User: The target is a DUF3006 domain-containing protein from Gammaproteobacteria: MKFDMSIDDNYASFIDKESGEAVFVESFDNVDFEVRIGTVTDSQEAGIIRAKTSDELNTKLEEVFRKFKGK

The starting binder is a nanobody: QVQLQESGGGLEQAGDSLRLSCAASGLTFSKYRMGWFRQAPGKEREFVAYIRSSDSTTYYTNSVKGRFTISRDNAKNTVYLQMNSLKPEDTAVYYCARVDPSGSSRDPASIKYWGQGTQVTVSS

The predicted pose of the binder on its target:
Amino acid sequence: MKFDMSIDDNYASFIDKESGEAVFVESFDNVDFEVRIGTVTDSQEAGIIRAKTSDELNTKLEEVFRKFKGK
Amino acid sequence: QVQLQESGGGLEQAGDSLRLSCAASGLTFSKYRMGWFRQAPGKEREFVAYIRSSDSTTYYTNSVKGRFTISRDNAKNTVYLQMNSLKPEDTAVYYCARVDPSGSSRDPASIKYWGQGTQVTVSS
């Protein structure tokens, strides 16, 4: 799953149609980004990412997603 | 069936405090993010406050920061909105909402489960 959220976005969704896996990201202050992982109908909170740049945000999203899948 | 019921609204004067409650039933309350929205006469329903399910982290719209506090009691299946330093601009019907897994917590179009609303009126 590729993550390409902008640091200026307040909300983003990333859905793998083949696996049904979904990642949802929401921010109120564009510093802390709430991450939820699961499916479009059932997801769980996967933590909060702090990031100052889009590259940092997307790198951390990849890391959080990999850790969630390894469970 | 999911049911949300607000209470605690009323007529207040500017500077007063008021506490809203929202009782939830028909759901596993501790699983869900919860929010408060409001709708002033002639305006669209707007985000007020949001509380996470896992660690109870809170967020607020700018106009209420420092005056309003959202909280939850998972044992009572209840979410609260403590409203301090009320202003006439806070006059609205206040709605409790359950935030769905795939929805934005601040977009009313993402909300499927609303309470009936409770009127808060603040006179100058």

Which part of the target is in question?

Reply: The site spans strand residues Tyr11, Phe24, Glu26, Glu34, Arg36, Asp42, Ser43, Glu45 and Ile48, and loop residues Asn10, Ser27, Phe28, Thr39, Val40 and Thr41. All structures and binding outcomes here are computed predictions, and none has been measured. Numbering runs sequentially along each chain, without an antibody scheme. The starting nanobody is our initial reference, and it cannot be placed reliably on the target.

User: What happens with Ser53Arg in the binder's CDR2 and Pro101Met in CDR3?

Reply: Predicted affinity is essentially unchanged. The placement remains uncertain, leaving no contacts to interpret, and the reference stays.

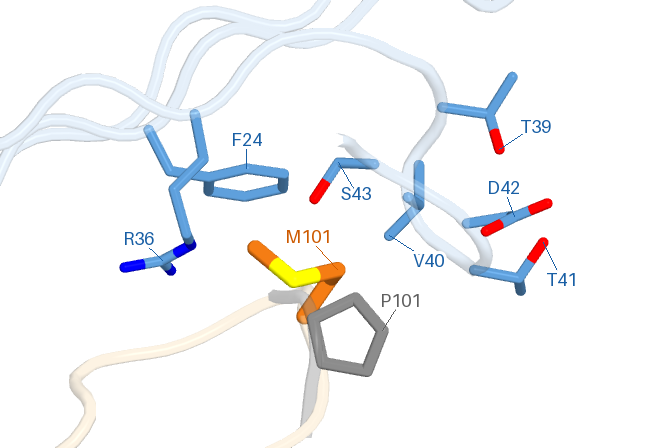
Pro101Met near target Phe24, Val40 and Thr41, with the old side chain gray, the new one orange and target residues blue. Throughout, dashed lines are the polar contacts of just the one model drawn; the text follows the consensus of the predictions, so the two can differ.

User: And Arg33Leu in CDR1, Asp55Leu in CDR2, and Ser102Leu and Arg106Ser in CDR3?

Reply: Together they are predicted to be damaging. Neither design has a dependable binding position, so the structures cannot say why.

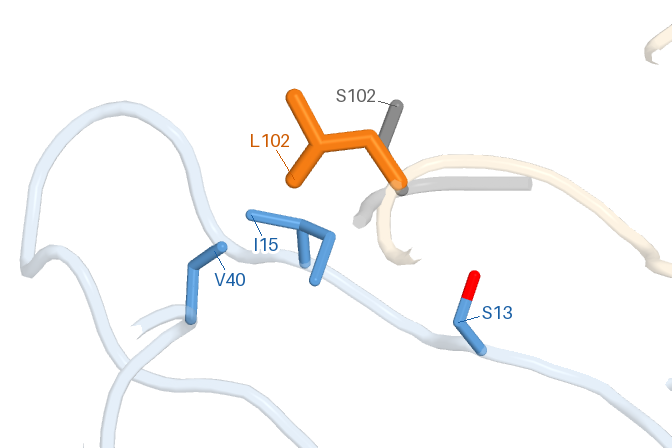
Ser102Leu near target Ser13, Ile15 and Val40, with the old binder overlaid on the new pose.

User: What about Asp55Ser alone?

Reply: It is predicted to be tolerated, with no real change. Removing this negative charge leaves the placement unresolved, and we keep the starting reference.

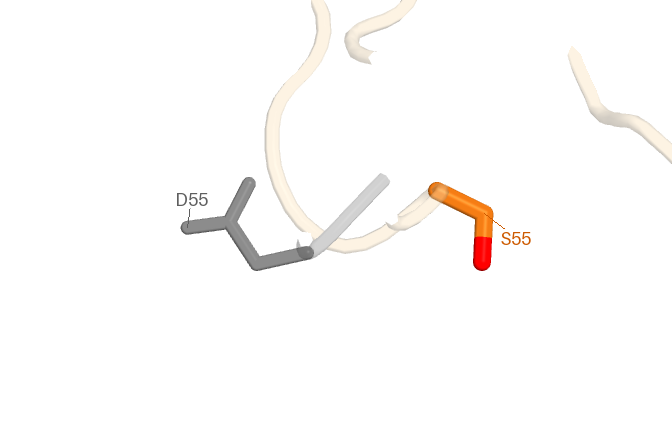
Asp55Ser, with the old binder overlaid on the new pose and no target residue close enough to draw.

User: How does Arg52Asn in CDR2 fare?

Reply: Predicted affinity is higher, and this variant becomes the reference. The nanobody now has a credible position, with Asn52 hydrogen bonding to target Glu45. Arginine might seem a natural partner for glutamate, but the shorter, neutral amide probably fits the available space better.

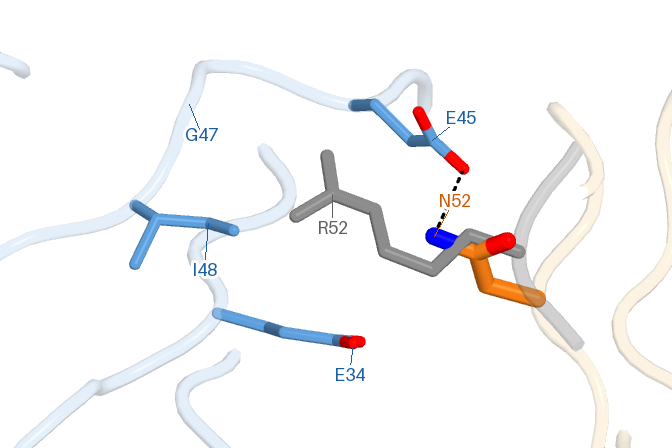
Arg52Asn near target Glu34, Glu45 and Ile48.

User: Take Arg33Thr, Asn52Asp, Pro101Arg and Ser104Lys. What do the old residues touch?

Reply: Arg33 forms a salt bridge with target Glu26 and lies against Arg36 despite their like charges. Asn52 bonds to Glu45, Pro101 rests on Thr41 and Asp42, and CDR3's Ser104 touches Tyr11 and hydrogen bonds to Glu26. The variant brings a large predicted loss, and its placement becomes uncertain. Losing the salt bridge and putting an acid beside Glu45 are plausible causes, though the four replacements cannot be separated.

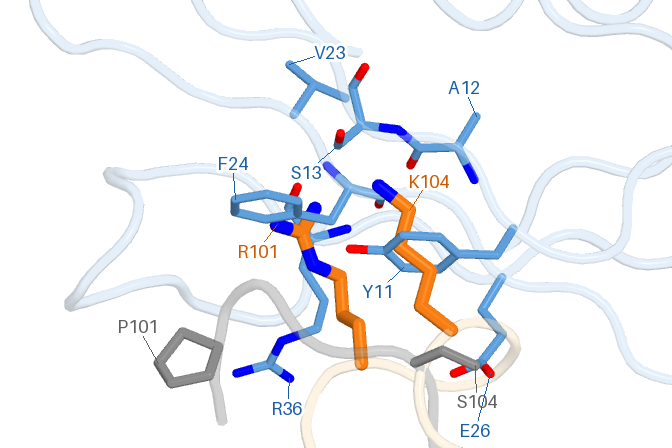
Pro101Arg and Ser104Lys near target Tyr11, Phe24 and Glu26, overlaid on the earlier pose.

User: What about Arg33Tyr with Arg106Gln?

Reply: Besides Arg33's salt bridge, this affects Arg106, which lies against target Asn10 and Phe28 and hydrogen bonds to Asn10 and the Ser27 backbone. Predicted affinity is much lower, with no trustworthy arrangement of the complex. Removing two positive charges probably suits this acidic surface poorly, but either replacement could be responsible.

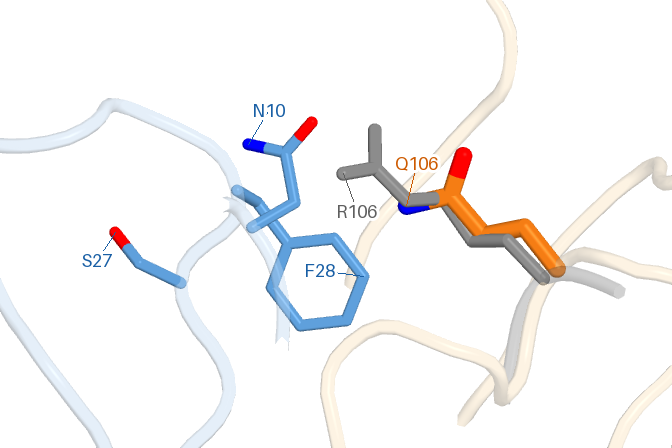
Arg106Gln near target Asn10, Ser27 and Phe28, overlaid on the earlier pose.

User: Next come Tyr59His and Pro101Val. CDR2's Tyr59 touches target Phe28, and Pro101 touches Thr41 and Asp42.

Reply: The pair is predicted to be advantageous and is carried forward. His59 keeps the Phe28 contact and adds a hydrogen bond to Glu34, while Val101 extends its contacts to Val40. A polar ring and a small hydrophobic branch may each match their neighbors better. That apparently outweighs the loss of binder Tyr50's and Thr57's contacts with Glu34 and Ser54's backbone bond to Glu45.

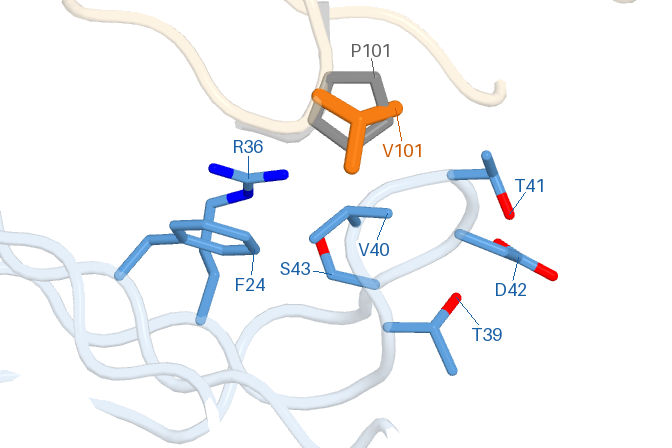
Pro101Val near target Val40, Thr41 and Asp42.

User: What do Thr28Ile, Ser53Arg, Asp55Ser and Ser105Ala do?

Reply: Binder Thr28 in CDR1 and Asp55 have no lasting target contacts. Ser53 hydrogen bonds to target Glu45, and CDR3's Ser105 bonds to Glu26 through both side chain and backbone. The result is a predicted gain, so all four enter the reference.

Arg53 reaches the Ser43 backbone, Ala105 keeps the backbone bond to Glu26, and binder Arg106 adds another, while Ser54 loses a bond to Glu45. Ile28 and Ser55 make no consistent contact. A more positive binder may help, but no single replacement can be credited.

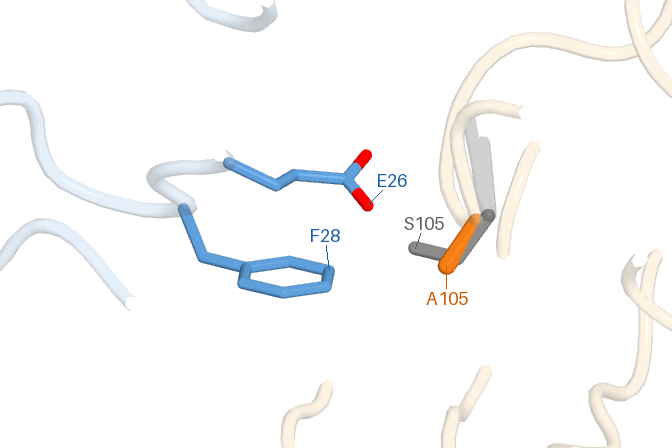
Ser105Ala near target Glu26 and Phe28.

User: Arg53 now bonds to the target's Ser43 backbone. What if it is replaced, as Arg53Asn?

Reply: Predicted affinity is lower, so the reference keeps arginine. Yet Asn53 hydrogen bonds to target Arg36 and, through its backbone, to Glu45. Binder Lys31 also gains a salt bridge with Asp42, and Tyr50 regains Glu34. These contacts do not explain the loss.

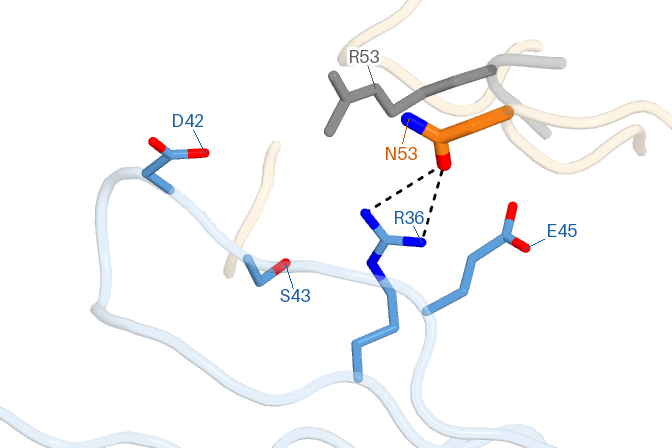
Arg53Asn near target Arg36, Ser43 and Glu45.

User: And Arg53Asn together with Val99Pro? Val99, in CDR3, has no persistent target contact.

Reply: This combination gives a predicted gain and becomes the reference. Asn53 again bonds to Arg36 and Glu45, now also nestling against Glu45, and the Lys31 and Tyr50 contacts reappear. Backbone-mediated bonds from binder Lys31 to Thr41, Val101 to Arg36 and Arg106 to Glu26 disappear.

Since Arg53Asn alone is predicted to be damaging, Pro99 makes the difference in this setting. It has no steady target contact either, so it may act by restricting CDR3 to a suitable shape.

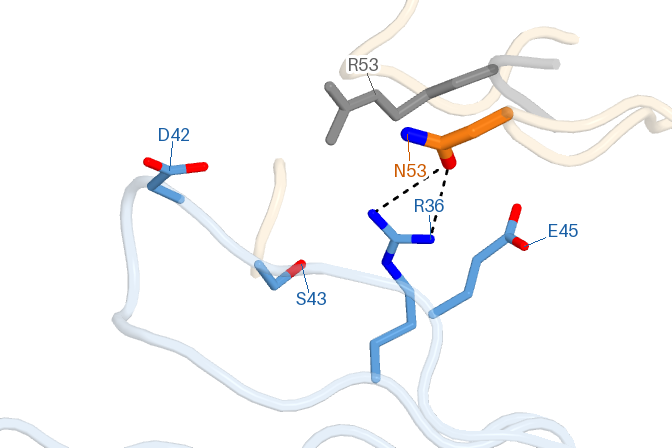
Arg53Asn near target Arg36, Asp42 and Glu45.

User: Consider Arg33Tyr, Asn53Gly, His59Tyr and Ser102Gly.

Reply: Arg33 pairs with target Glu26, Asn53 bonds to Arg36 and Glu45, and His59 meets Phe28 and Glu34. Ser102 touches Phe24 and Val40, with a backbone bond to Tyr11. The set is predicted to be severely damaging, and the binder can no longer be placed with confidence. Disturbing anchors in all three loops, while adding two flexible glycines, is probably too much.

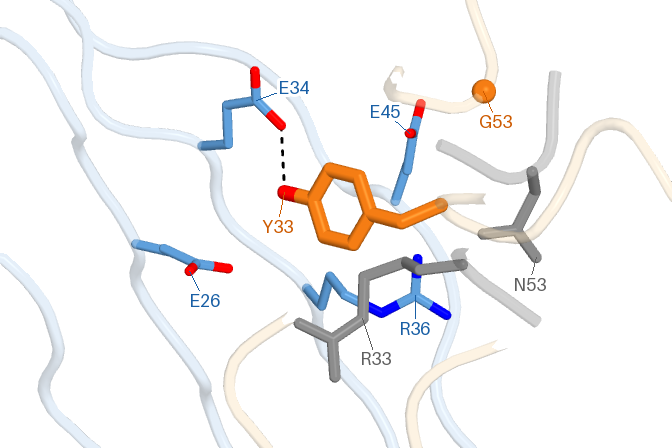
Arg33Tyr and Asn53Gly near target Glu26, Glu34, Arg36 and Glu45.

User: What about Asn52His and Val101Thr? Asn52 touches and bonds to target Glu45, while Val101 lies against Val40, Thr41 and Asp42.

Reply: Predicted affinity is far lower. His52 preserves the Glu45 contacts, but neighboring Asn53 loses its bonds to Arg36 and Glu45, and Ser54 its backbone bond to Glu45. Thr101 gives up Val40 and Asp42 and hydrogen bonds to Ser43, while Arg106 gains a bond to the Phe28 backbone. The larger ring may displace CDR2, or the hydroxyl may draw residue 101 away from its nonpolar contact.

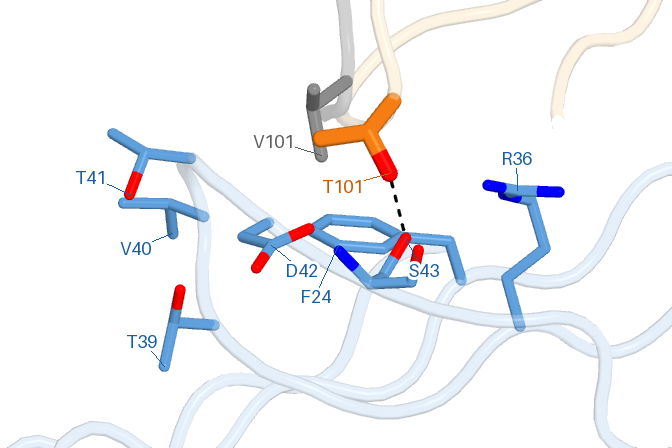
Val101Thr near target Val40, Thr41, Asp42 and Ser43.

User: How about Asn53Lys, Thr57Leu, Gly103Tyr and Ser104Tyr?

Reply: Asn53 links target Arg36 and Glu45, and CDR2's Thr57 rests on Glu34. In CDR3, Gly103 makes a backbone bond to Tyr11, and Ser104 touches Tyr11 and bonds to Glu26. The predicted loss is large.

Lys53 keeps Glu45 but loses Arg36, and Leu57 adds Ile48. Tyr104 spreads across Asn10, Tyr11, Glu26 and Phe28 and bonds to the Ser27 backbone. However, Tyr103 only grazes the target, and the original hydrogen bonds at both 103 and 104 are gone. Bulky rings probably disrupt a closely fitting loop despite the added contact.

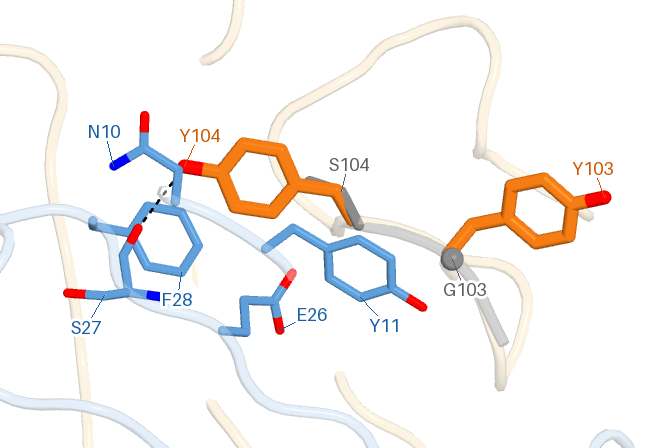
Ser104Tyr and Gly103Tyr near target Asn10, Tyr11, Glu26 and Phe28.

User: What follows from Arg33Phe, Tyr50Ser, Ser54Asp and Ala105Asn?

Reply: Arg33 and the Ala105 backbone hold target Glu26. In CDR2, Tyr50 touches Phe28 and bonds to Glu34, and Ser54 bonds to Glu45 through side chain and backbone. Predicted affinity is much lower, and no reliable placement remains. The missing salt bridge, the missing tyrosine ring and repulsion between Asp54 and Glu45 could all contribute.

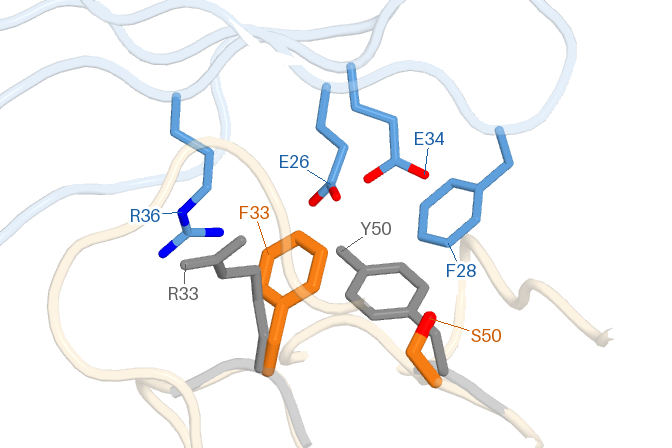
Arg33Phe and Tyr50Ser near target Glu26, Phe28, Glu34 and Arg36, overlaid on the earlier pose.

User: And Ser102Gly with Arg106Gly? Ser102 contacts target Tyr11, Phe24 and Val40, and Arg106 contacts Asn10 and Phe28.

Reply: The pair is predicted to be damaging. Gly102 retains only the backbone bond to Tyr11, and Gly106 merely brushes Glu26 and Phe28. Lost side-chain contact and a floppier loop are the likely reasons.

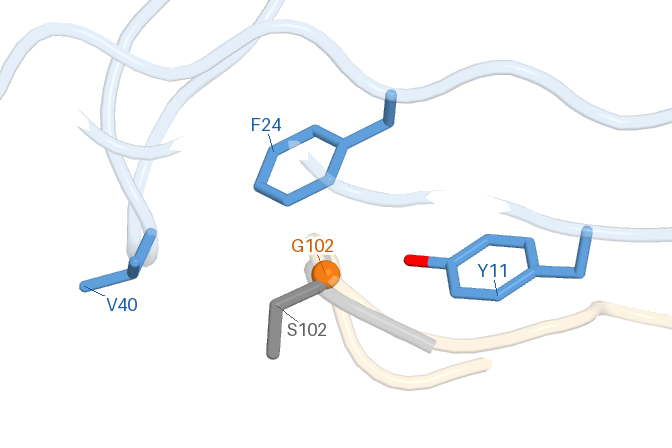
Ser102Gly near target Tyr11, Phe24 and Val40.

User: What does Ser104Ile do alone? The serine touches target Tyr11 and bonds to Glu26.

Reply: It causes a large predicted loss. Ile104 still touches Tyr11 but cannot hydrogen bond to Glu26 through its side chain, and binder Gly103 loses its backbone bond to Tyr11. This position seems to need a small hydroxyl side chain that satisfies the acid without crowding the loop.

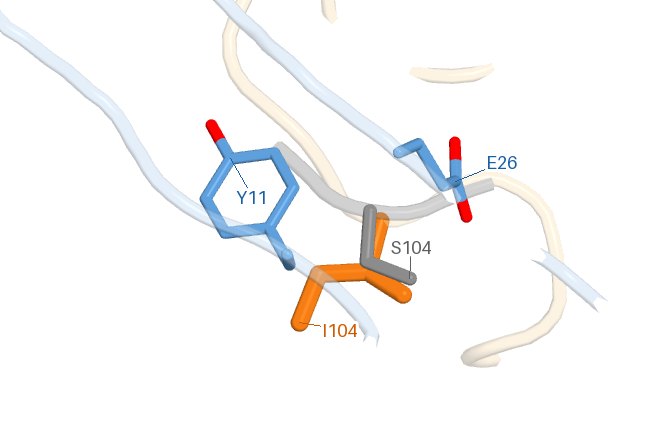
Ser104Ile near target Tyr11 and Glu26.

User: And Ser56Arg, where the CDR2 serine only skims target Glu45?

Reply: It is predicted to be tolerated, with no clear gain, so the reference stands. Arg56 finds no lasting partner, suggesting that positive charge adds little at this edge.

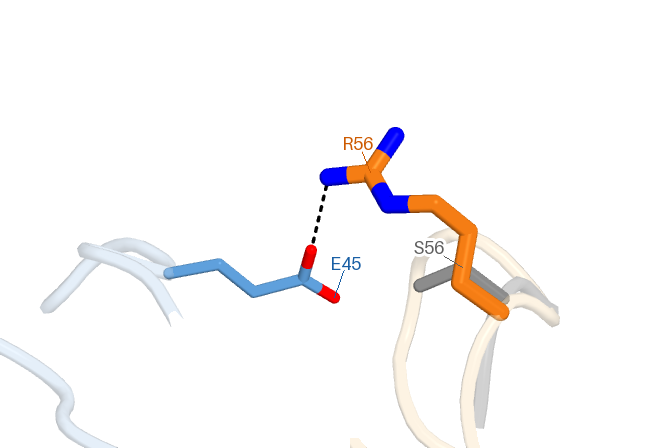
Ser56Arg near target Glu45.

User: Which design is best overall?

Reply: It is the reference reached with Arg53Asn and Val99Pro: QVQLQESGGGLEQAGDSLRLSCAASGLIFSKYRMGWFRQAPGKEREFVAYINNSSSTTHYTNSVKGRFTISRDNAKNTVYLQMNSLKPEDTAVYYCARPDVSGSARDPASIKYWGQGTQVTVSS

Relative to the start, it carries Thr28Ile, Arg52Asn, Ser53Asn, Asp55Ser, Tyr59His, Val99Pro, Pro101Val and Ser105Ala. Its predicted affinity is far higher, and its interface is modelled with confidence.

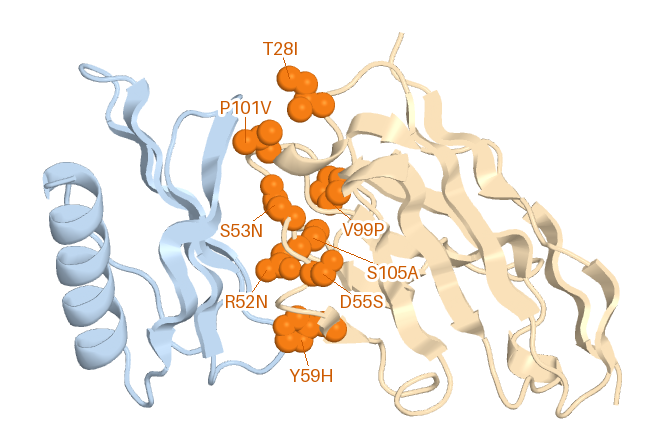
The final complex, with the target pale blue, the binder pale orange and side chains that differ from the start as orange spheres.

User: What does this target want from a binder?

Reply: The predictions favor well-placed partners for its acids. Binder Arg33 and Ser104 meet target Glu26, Tyr50 and His59 meet Glu34, and Lys31 meets Asp42. Glu45 takes compact, neutral polar residues at binder positions 52 to 54, with Asn53 favored when accompanied by Pro99.

They also favor small residues from 101 to 105, letting the CDR3 backbone bond to target Tyr11 and Glu26 while Val101 and Ser102 cover Val40. Target Phe28 is surrounded by the rings of framework Phe47, Tyr50 and His59 and the long side chain of Arg106.

The clearest thing to avoid is a bulky replacement for Ser104. Replacing Arg33 or Arg106, enlarging Gly103 and putting acids beside Glu45 also accompany predicted losses, though only in combination with other changes.